The target is a PE family protein from Streptomyces.

Target sequence: MDATRADQQPLQGQLRPSGTDGIDQIQADIAAALRSTIVLPRYDEVLRLIDTLKGHLGPLVEQAKEHVQDHRPGEVAWYREHAQIDNAQIQLRSGPGDGLVSAARRLQSLARSVQQMLRQIHHEQGA

Starting nanobody, numbered sequentially along the chain: QVQLQESGGGLVQAGGSLRLSCTTSGFTSSYFAMSWFRQAPGEEREFVGAINILFGSTDYADSVKGRFTISRDNAKNTFYLQMNSLKTEDTAVYYCAKGKYLKISRSEEKYDYWGQGTQVTVSS

Structure prediction before any mutation:
């Protein structure tokens, strides 16, 4: 079956709406990547989602790097947050591998990294 | 080029309300904080409030908390400062500013783009 509805998303350009609209799109893309199915998704759709999630993850990593400067070396939070950033940077550098199964695993790993980075940034924002 | 332009300033009587607008253009990032600062004559610029664009969380100076509200019009790339129950000490030039990062800060040096300011005058 054709991918009919999710094949194009703006990746750059003008200021996007803030708040609910911005985070809603990121969470929708995470959900698409983590959707459980008996049948593997099409390879071109997996590659598109990988690019989309890397597009989210890169800017979030840069935000997280700014936040970790609020902790001093030696704090538990300092080590946890740096490890999450390091893992995310590894994810950004990694390719999809040589087939659909490796690409699908890669996609799920990226989606979890985006989720984790959102949680880290949200906790660091405080109220 | 990133541009910010404030509007909506003017003369208002104490107890009144005013809404300032900050029109934005040229932004290339979706993840940042927006803030309002103000400067009374002969004084240093002081923090008024800020909003995290991604999560929508806000922070306000104690002097304006409960009276001022920051909001955004998603369709117009415009941020607002709703000012209610205005006092004569609210008289100042008001500036909107954009940060490089999502983290809200009360420190003006964390904001890299600034509007030209709009005058608000509260008469008794």

All the structures and binding outcomes that follow are computed predictions, and none has been measured.

The first variant carries the swap F27N in the binder's CDR1, and it is predicted to bind about as well as the starting design. F27 only grazes target G13, Q14 and L15, and N27 has no lasting contact. The binder resettles: its Y31 leaves target I26, P59 and L60, its F32 meets P59 and Q63, and its L54 forms a backbone-to-backbone hydrogen bond with target I23. These gains and losses may cancel. The starting design remains the parent, the best design so far, on which each variant is built.

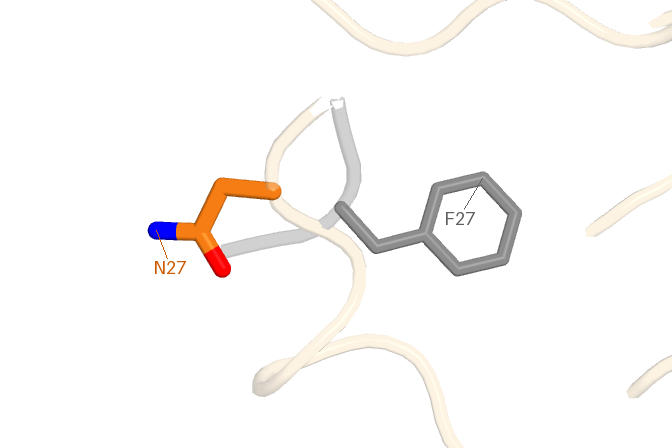
F27N, with the old binder laid onto the new pose and no target residue near enough to draw; close-ups show old side chains in gray, new ones in orange and target residues in blue. Here and below, any dashes link polar atoms that lie close in one sampled model; only those that persist from model to model count as bonds in the text.

Pairing N52Y in CDR2 with L102Y in CDR3 gives a far poorer predicted binder. In the parent, N52 hydrogen-bonds to target Q125, while L102 rests against target Q63 and bonds to it through the backbone. The variant cannot be placed reliably on the target. Bulky rings may crowd these sites, but either swap could be responsible.

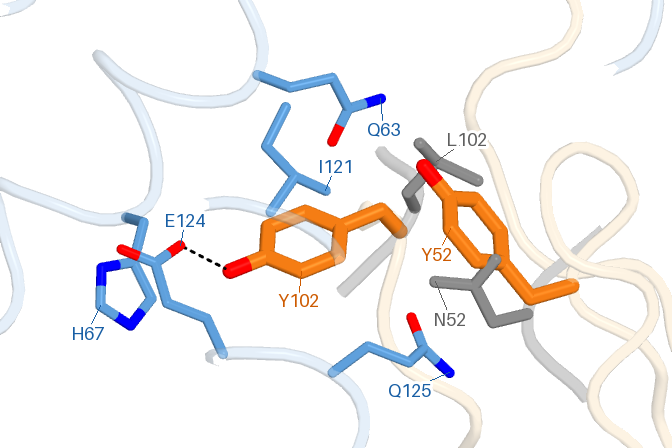
N52Y and L102Y with target Q63, H67, I121, E124 and Q125.

With L54T in CDR2, the nanobody is predicted to bind much more weakly. Its L54 lies against target G22 and I23, and with threonine there no dependable binding arrangement emerges. Threonine is shorter and carries a hydroxyl, so it probably covers this nonpolar spot less well.

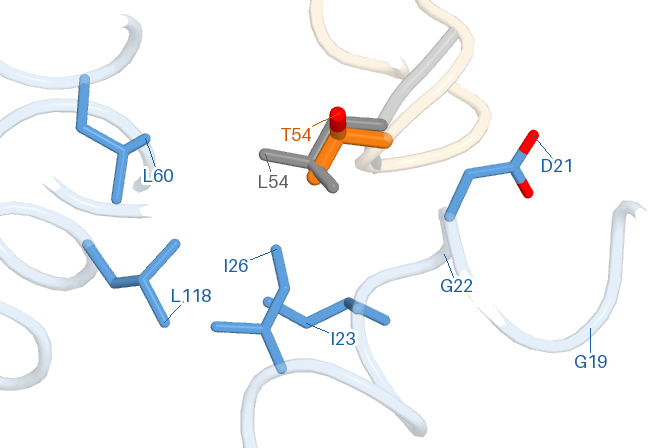
L54T among target residues including G22, I23, I26 and L118.

L54N, at the same position, comes out far behind the parent in the prediction. Where this variant sits is uncertain. Asparagine is close to leucine in size and branching but ends in a polar amide, which suggests that the contact with target G22 and I23 depends on hydrophobic character, and that a similar shape is not enough.

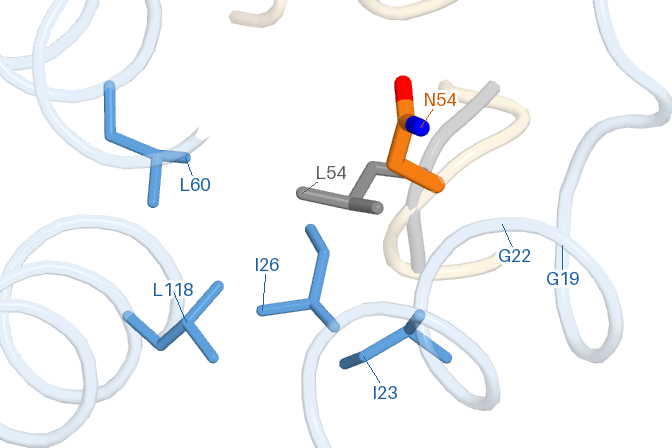
L54N laid onto the parent's pose, with target residues including G22, I23 and I26.

The CDR3 swap K103A makes a poorer predicted binder. The parent's K103 leans on target H67 and forms a salt bridge with target D70. Alanine has neither the reach nor the charge to do this, which is the likely cost, although the variant's structure is too uncertain to show its contacts.

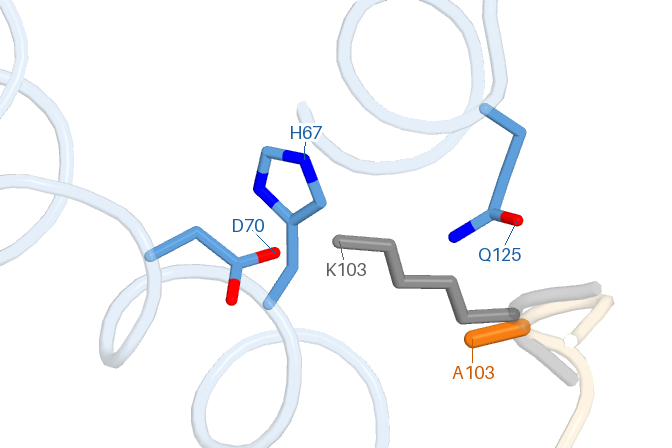
K103A with target H67, D70 and Q125.

S30T in CDR1 leaves predicted binding essentially unchanged. The binder's S30 just brushes target R16, whereas T30, in a shifted pose, sits against target P59. Threonine's extra methyl group suits a proline ring, but the contact brings no evident advantage, and the parent keeps its serine.

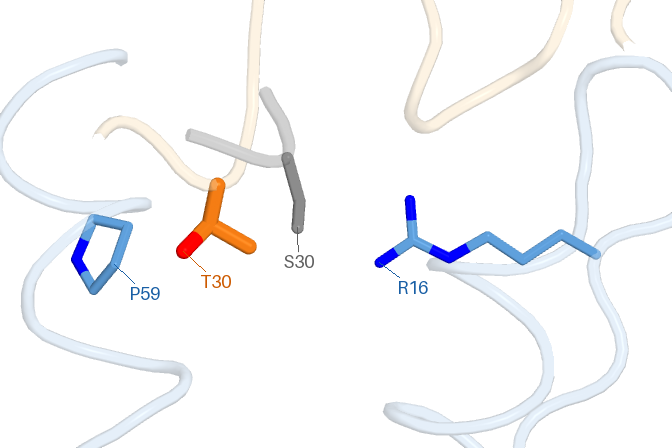
S30T with target R16 and P59.

A variant combining I53S in CDR2 with L102H in CDR3 is predicted to bind more weakly. Binder position 53 loses a faint touch on target S18. H102 keeps leucine's contacts with target Q63, adds a further hydrogen bond to it, and lies against target I121 while bonding to its backbone. As the pose moves, binder S57 gains a hydrogen bond to target Q125, and binder Y101 comes away from Q63. The contacts do not readily explain the decline. New hydrogen bonds need not help, since polar groups give up water to form them.

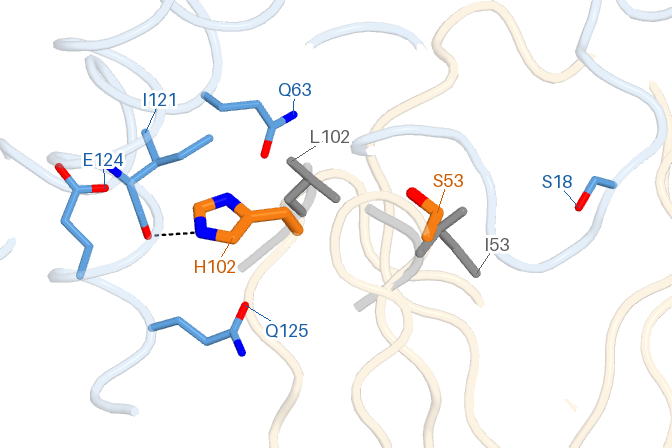
I53S and L102H with target S18, Q63, I121, E124 and Q125.

The neighboring CDR2 swaps I53D and L54V together fall far behind in the prediction. No reliable pose replaces the parent's, in which I53 skims target S18 and L54 meets G22 and I23. Valine is hydrophobic but may be too short, and aspartate may bring an unwelcome charge beside a nonpolar contact. The pair does not separate these possibilities.

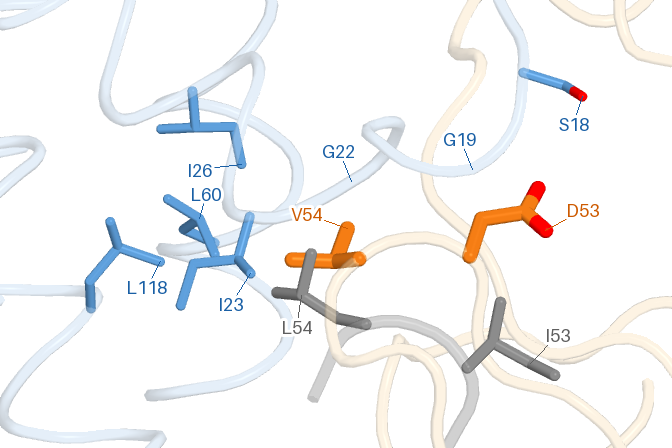
I53D and L54V with target residues including S18, G22 and I23.

N52L with F55W, both in CDR2, comes out level with the parent in the prediction. L52 replaces the hydrogen bond to target Q125 with simple packing. W55 covers the same target residues as phenylalanine, I23, L118, I121 and H122, and adds a hydrogen bond to H122. The backbone of binder L102 also gains bonds to target H67 and Q125. This largely hydrophobic patch seems to accept a bigger aromatic ring, at least alongside L52, but neither swap is carried forward.

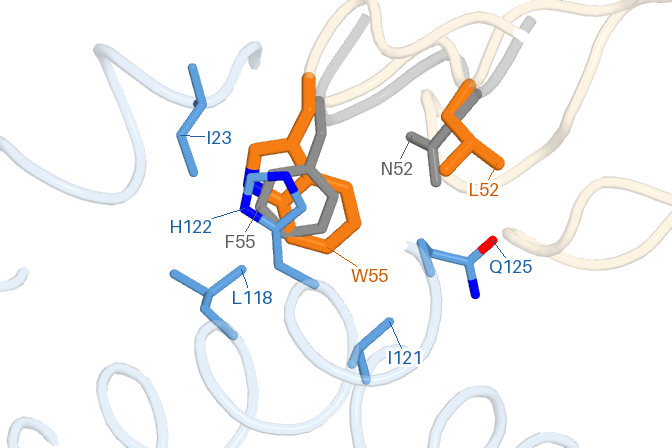
N52L and F55W with target I23, L118, I121, H122 and Q125.

F55R yields a much poorer predicted binder. The parent's ring nestles among target I23, L118, I121 and H122, all on helices, while the arginine variant finds no convincing placement. A flexible, charged side chain is costly to bury, and it probably cannot stand in for phenylalanine on this surface.

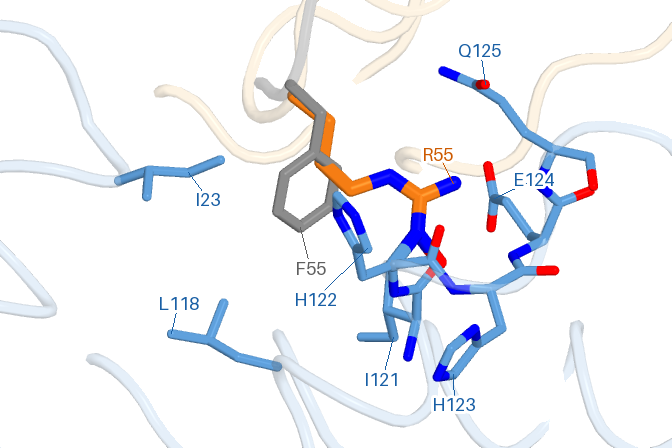
F55R with target residues including I23, L118, I121 and H122.

When N52Q and F55H are made together, the nanobody is predicted to bind far more weakly. Its contacts cannot be assigned with confidence. Glutamine lengthens the side chain that reaches target Q125, and histidine offers a smaller, more polar ring to the patch around target I23 and I121. Lost hydrophobic packing would agree with F55R, though N52Q may contribute.

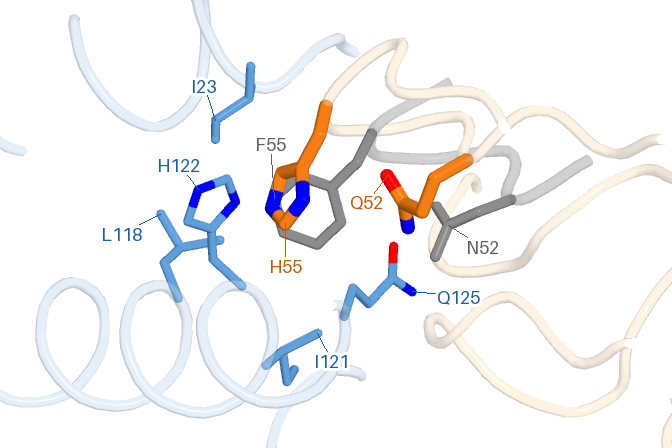
N52Q and F55H with target I23, L118, I121, H122 and Q125.

In CDR3, Y101P puts the variant far behind in the prediction. The parent's Y101 lies along target Q63 and E66, and no trustworthy pose is found with proline. Proline removes the aromatic surface and also restricts the backbone, so the damage may come from lost packing, a distorted loop or both.

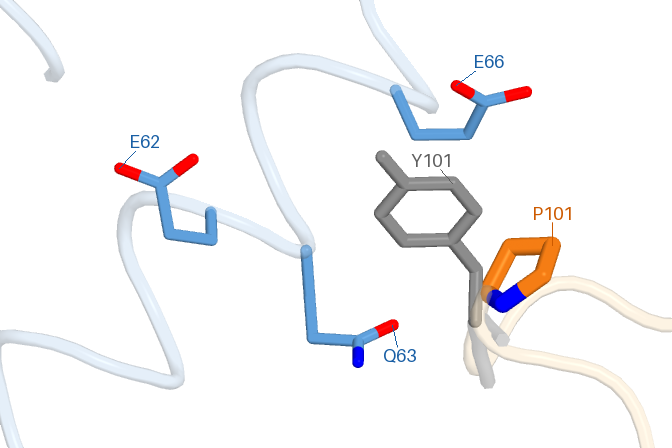
Y101P laid onto the parent's pose, with target E62, Q63 and E66.

One residue along, L102V gives a better predicted binder. The pose shifts, yet V102 does just what leucine does, touching target Q63 and hydrogen-bonding to it through the backbone. The contacts therefore do not explain the gain. Perhaps the compact, beta-branched valine lets CDR3 settle more comfortably against the helix, which would fit the poorer showing of the pairs containing tyrosine or histidine here. This variant becomes the parent.

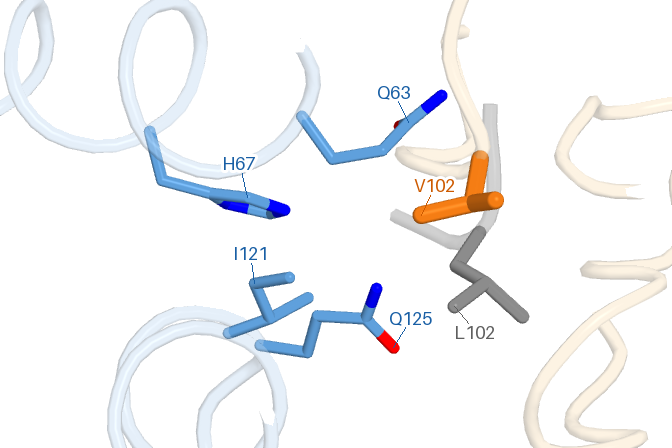
L102V with target Q63, H67, I121 and Q125.

With S29T and Y31L added in CDR1, the nanobody is predicted to bind more tightly than this parent. Neither serine nor threonine at binder position 29 holds a steady contact here. In the parent, Y31 spreads across target D21, I26, P59, L60 and Q63. After another shift in pose, L31 keeps P59, L60 and Q63, along with the backbone hydrogen bond to Q63. Leucine may fit the nonpolar P59 and L60 more neatly, but neither swap is tested alone. Both pass into the new parent.

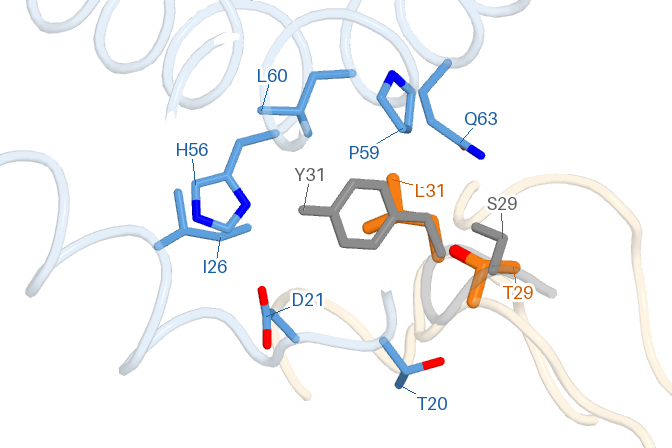
S29T and Y31L with target residues including D21, I26, P59, L60 and Q63.

The CDR2 pair L54Q and F55H produces a far poorer predicted binder. In the parent, L54 and F55 both press on target I23, and F55 also reaches L118, I121 and H122. The variant has no well-defined position on the target. Both swaps add polarity, so the likely cause is again the loss of a hydrophobic contact, and the parent stands.

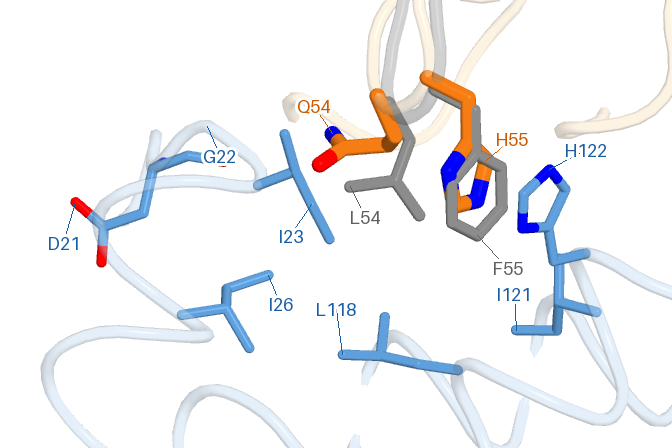
L54Q and F55H laid onto the parent's pose, with target residues including I23, L118, I121 and H122.

I53V in CDR2 together with K103R in CDR3 comes out ahead in the prediction. Binder position 53 has no steady contact before or after. R103 keeps lysine's packing against target H67 and Q125 and its salt bridge to D70, loses a backbone hydrogen bond to Q125, and adds a salt bridge to target E66, which binder K110 gives up. Arginine's broad guanidinium group can span neighboring acids, a plausible source of the gain, though I53V cannot be ruled out. Both swaps are kept.

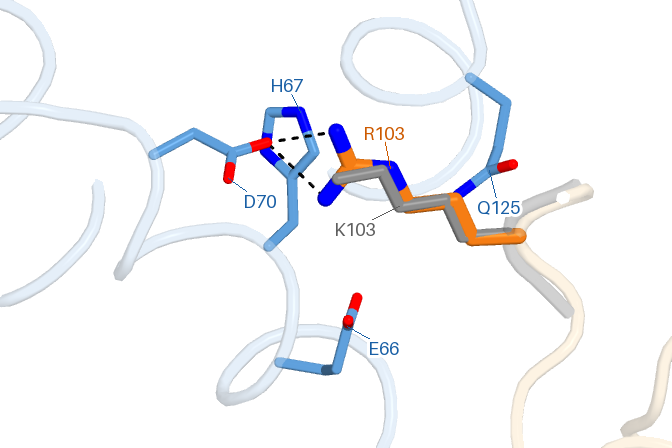
K103R with target E66, H67, D70 and Q125.

This variant is the best design overall, carrying S29T, Y31L, I53V, L102V and K103R. It is a far better predicted binder than the starting design, and its interface is modelled with moderate confidence.

Final sequence: QVQLQESGGGLVQAGGSLRLSCTTSGFTTSLFAMSWFRQAPGEEREFVGAINVLFGSTDYADSVKGRFTISRDNAKNTFYLQMNSLKTEDTAVYYCAKGKYVRISRSEEKYDYWGQGTQVTVSS

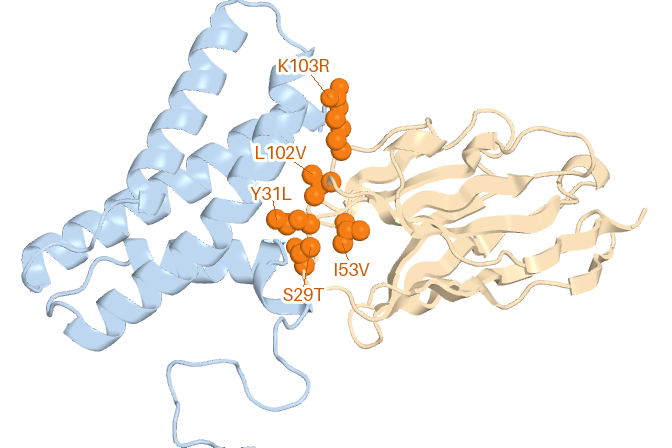
The whole final complex, with the target in pale blue, the binder in pale orange and the side chains that differ from the start as orange spheres.

For this target, the predictions favor a binder that combines hydrophobic packing from CDR2 with a hold on the helix running from target P59 to D70. In CDR2, they favor leucine at 54 against target I23, and a large aromatic ring at 55 against I23, I121 and H122. Phenylalanine serves, and tryptophan is tolerated in the company of N52L.

In CDR3, they favor tyrosine at 101 over target Q63 and E66, a compact valine at 102, and a long, positive side chain at 103, where arginine reaches both E66 and D70. In CDR1, leucine at 31 covers target P59 and L60, and in the final model binder T29 and S30 hydrogen-bond to target D21. Target Q63 ties these loops together by bonding to the backbone of binder L31, K100 and V102, so loop shape probably matters alongside side-chain chemistry.

The predictions argue against polar residues at binder position 54, arginine at 55, proline at 101 and alanine at 103. Histidine at 55, tyrosine or glutamine at 52, serine or aspartate at 53, valine at 54 and rings at 102 also call for caution, though each is seen only in paired swaps.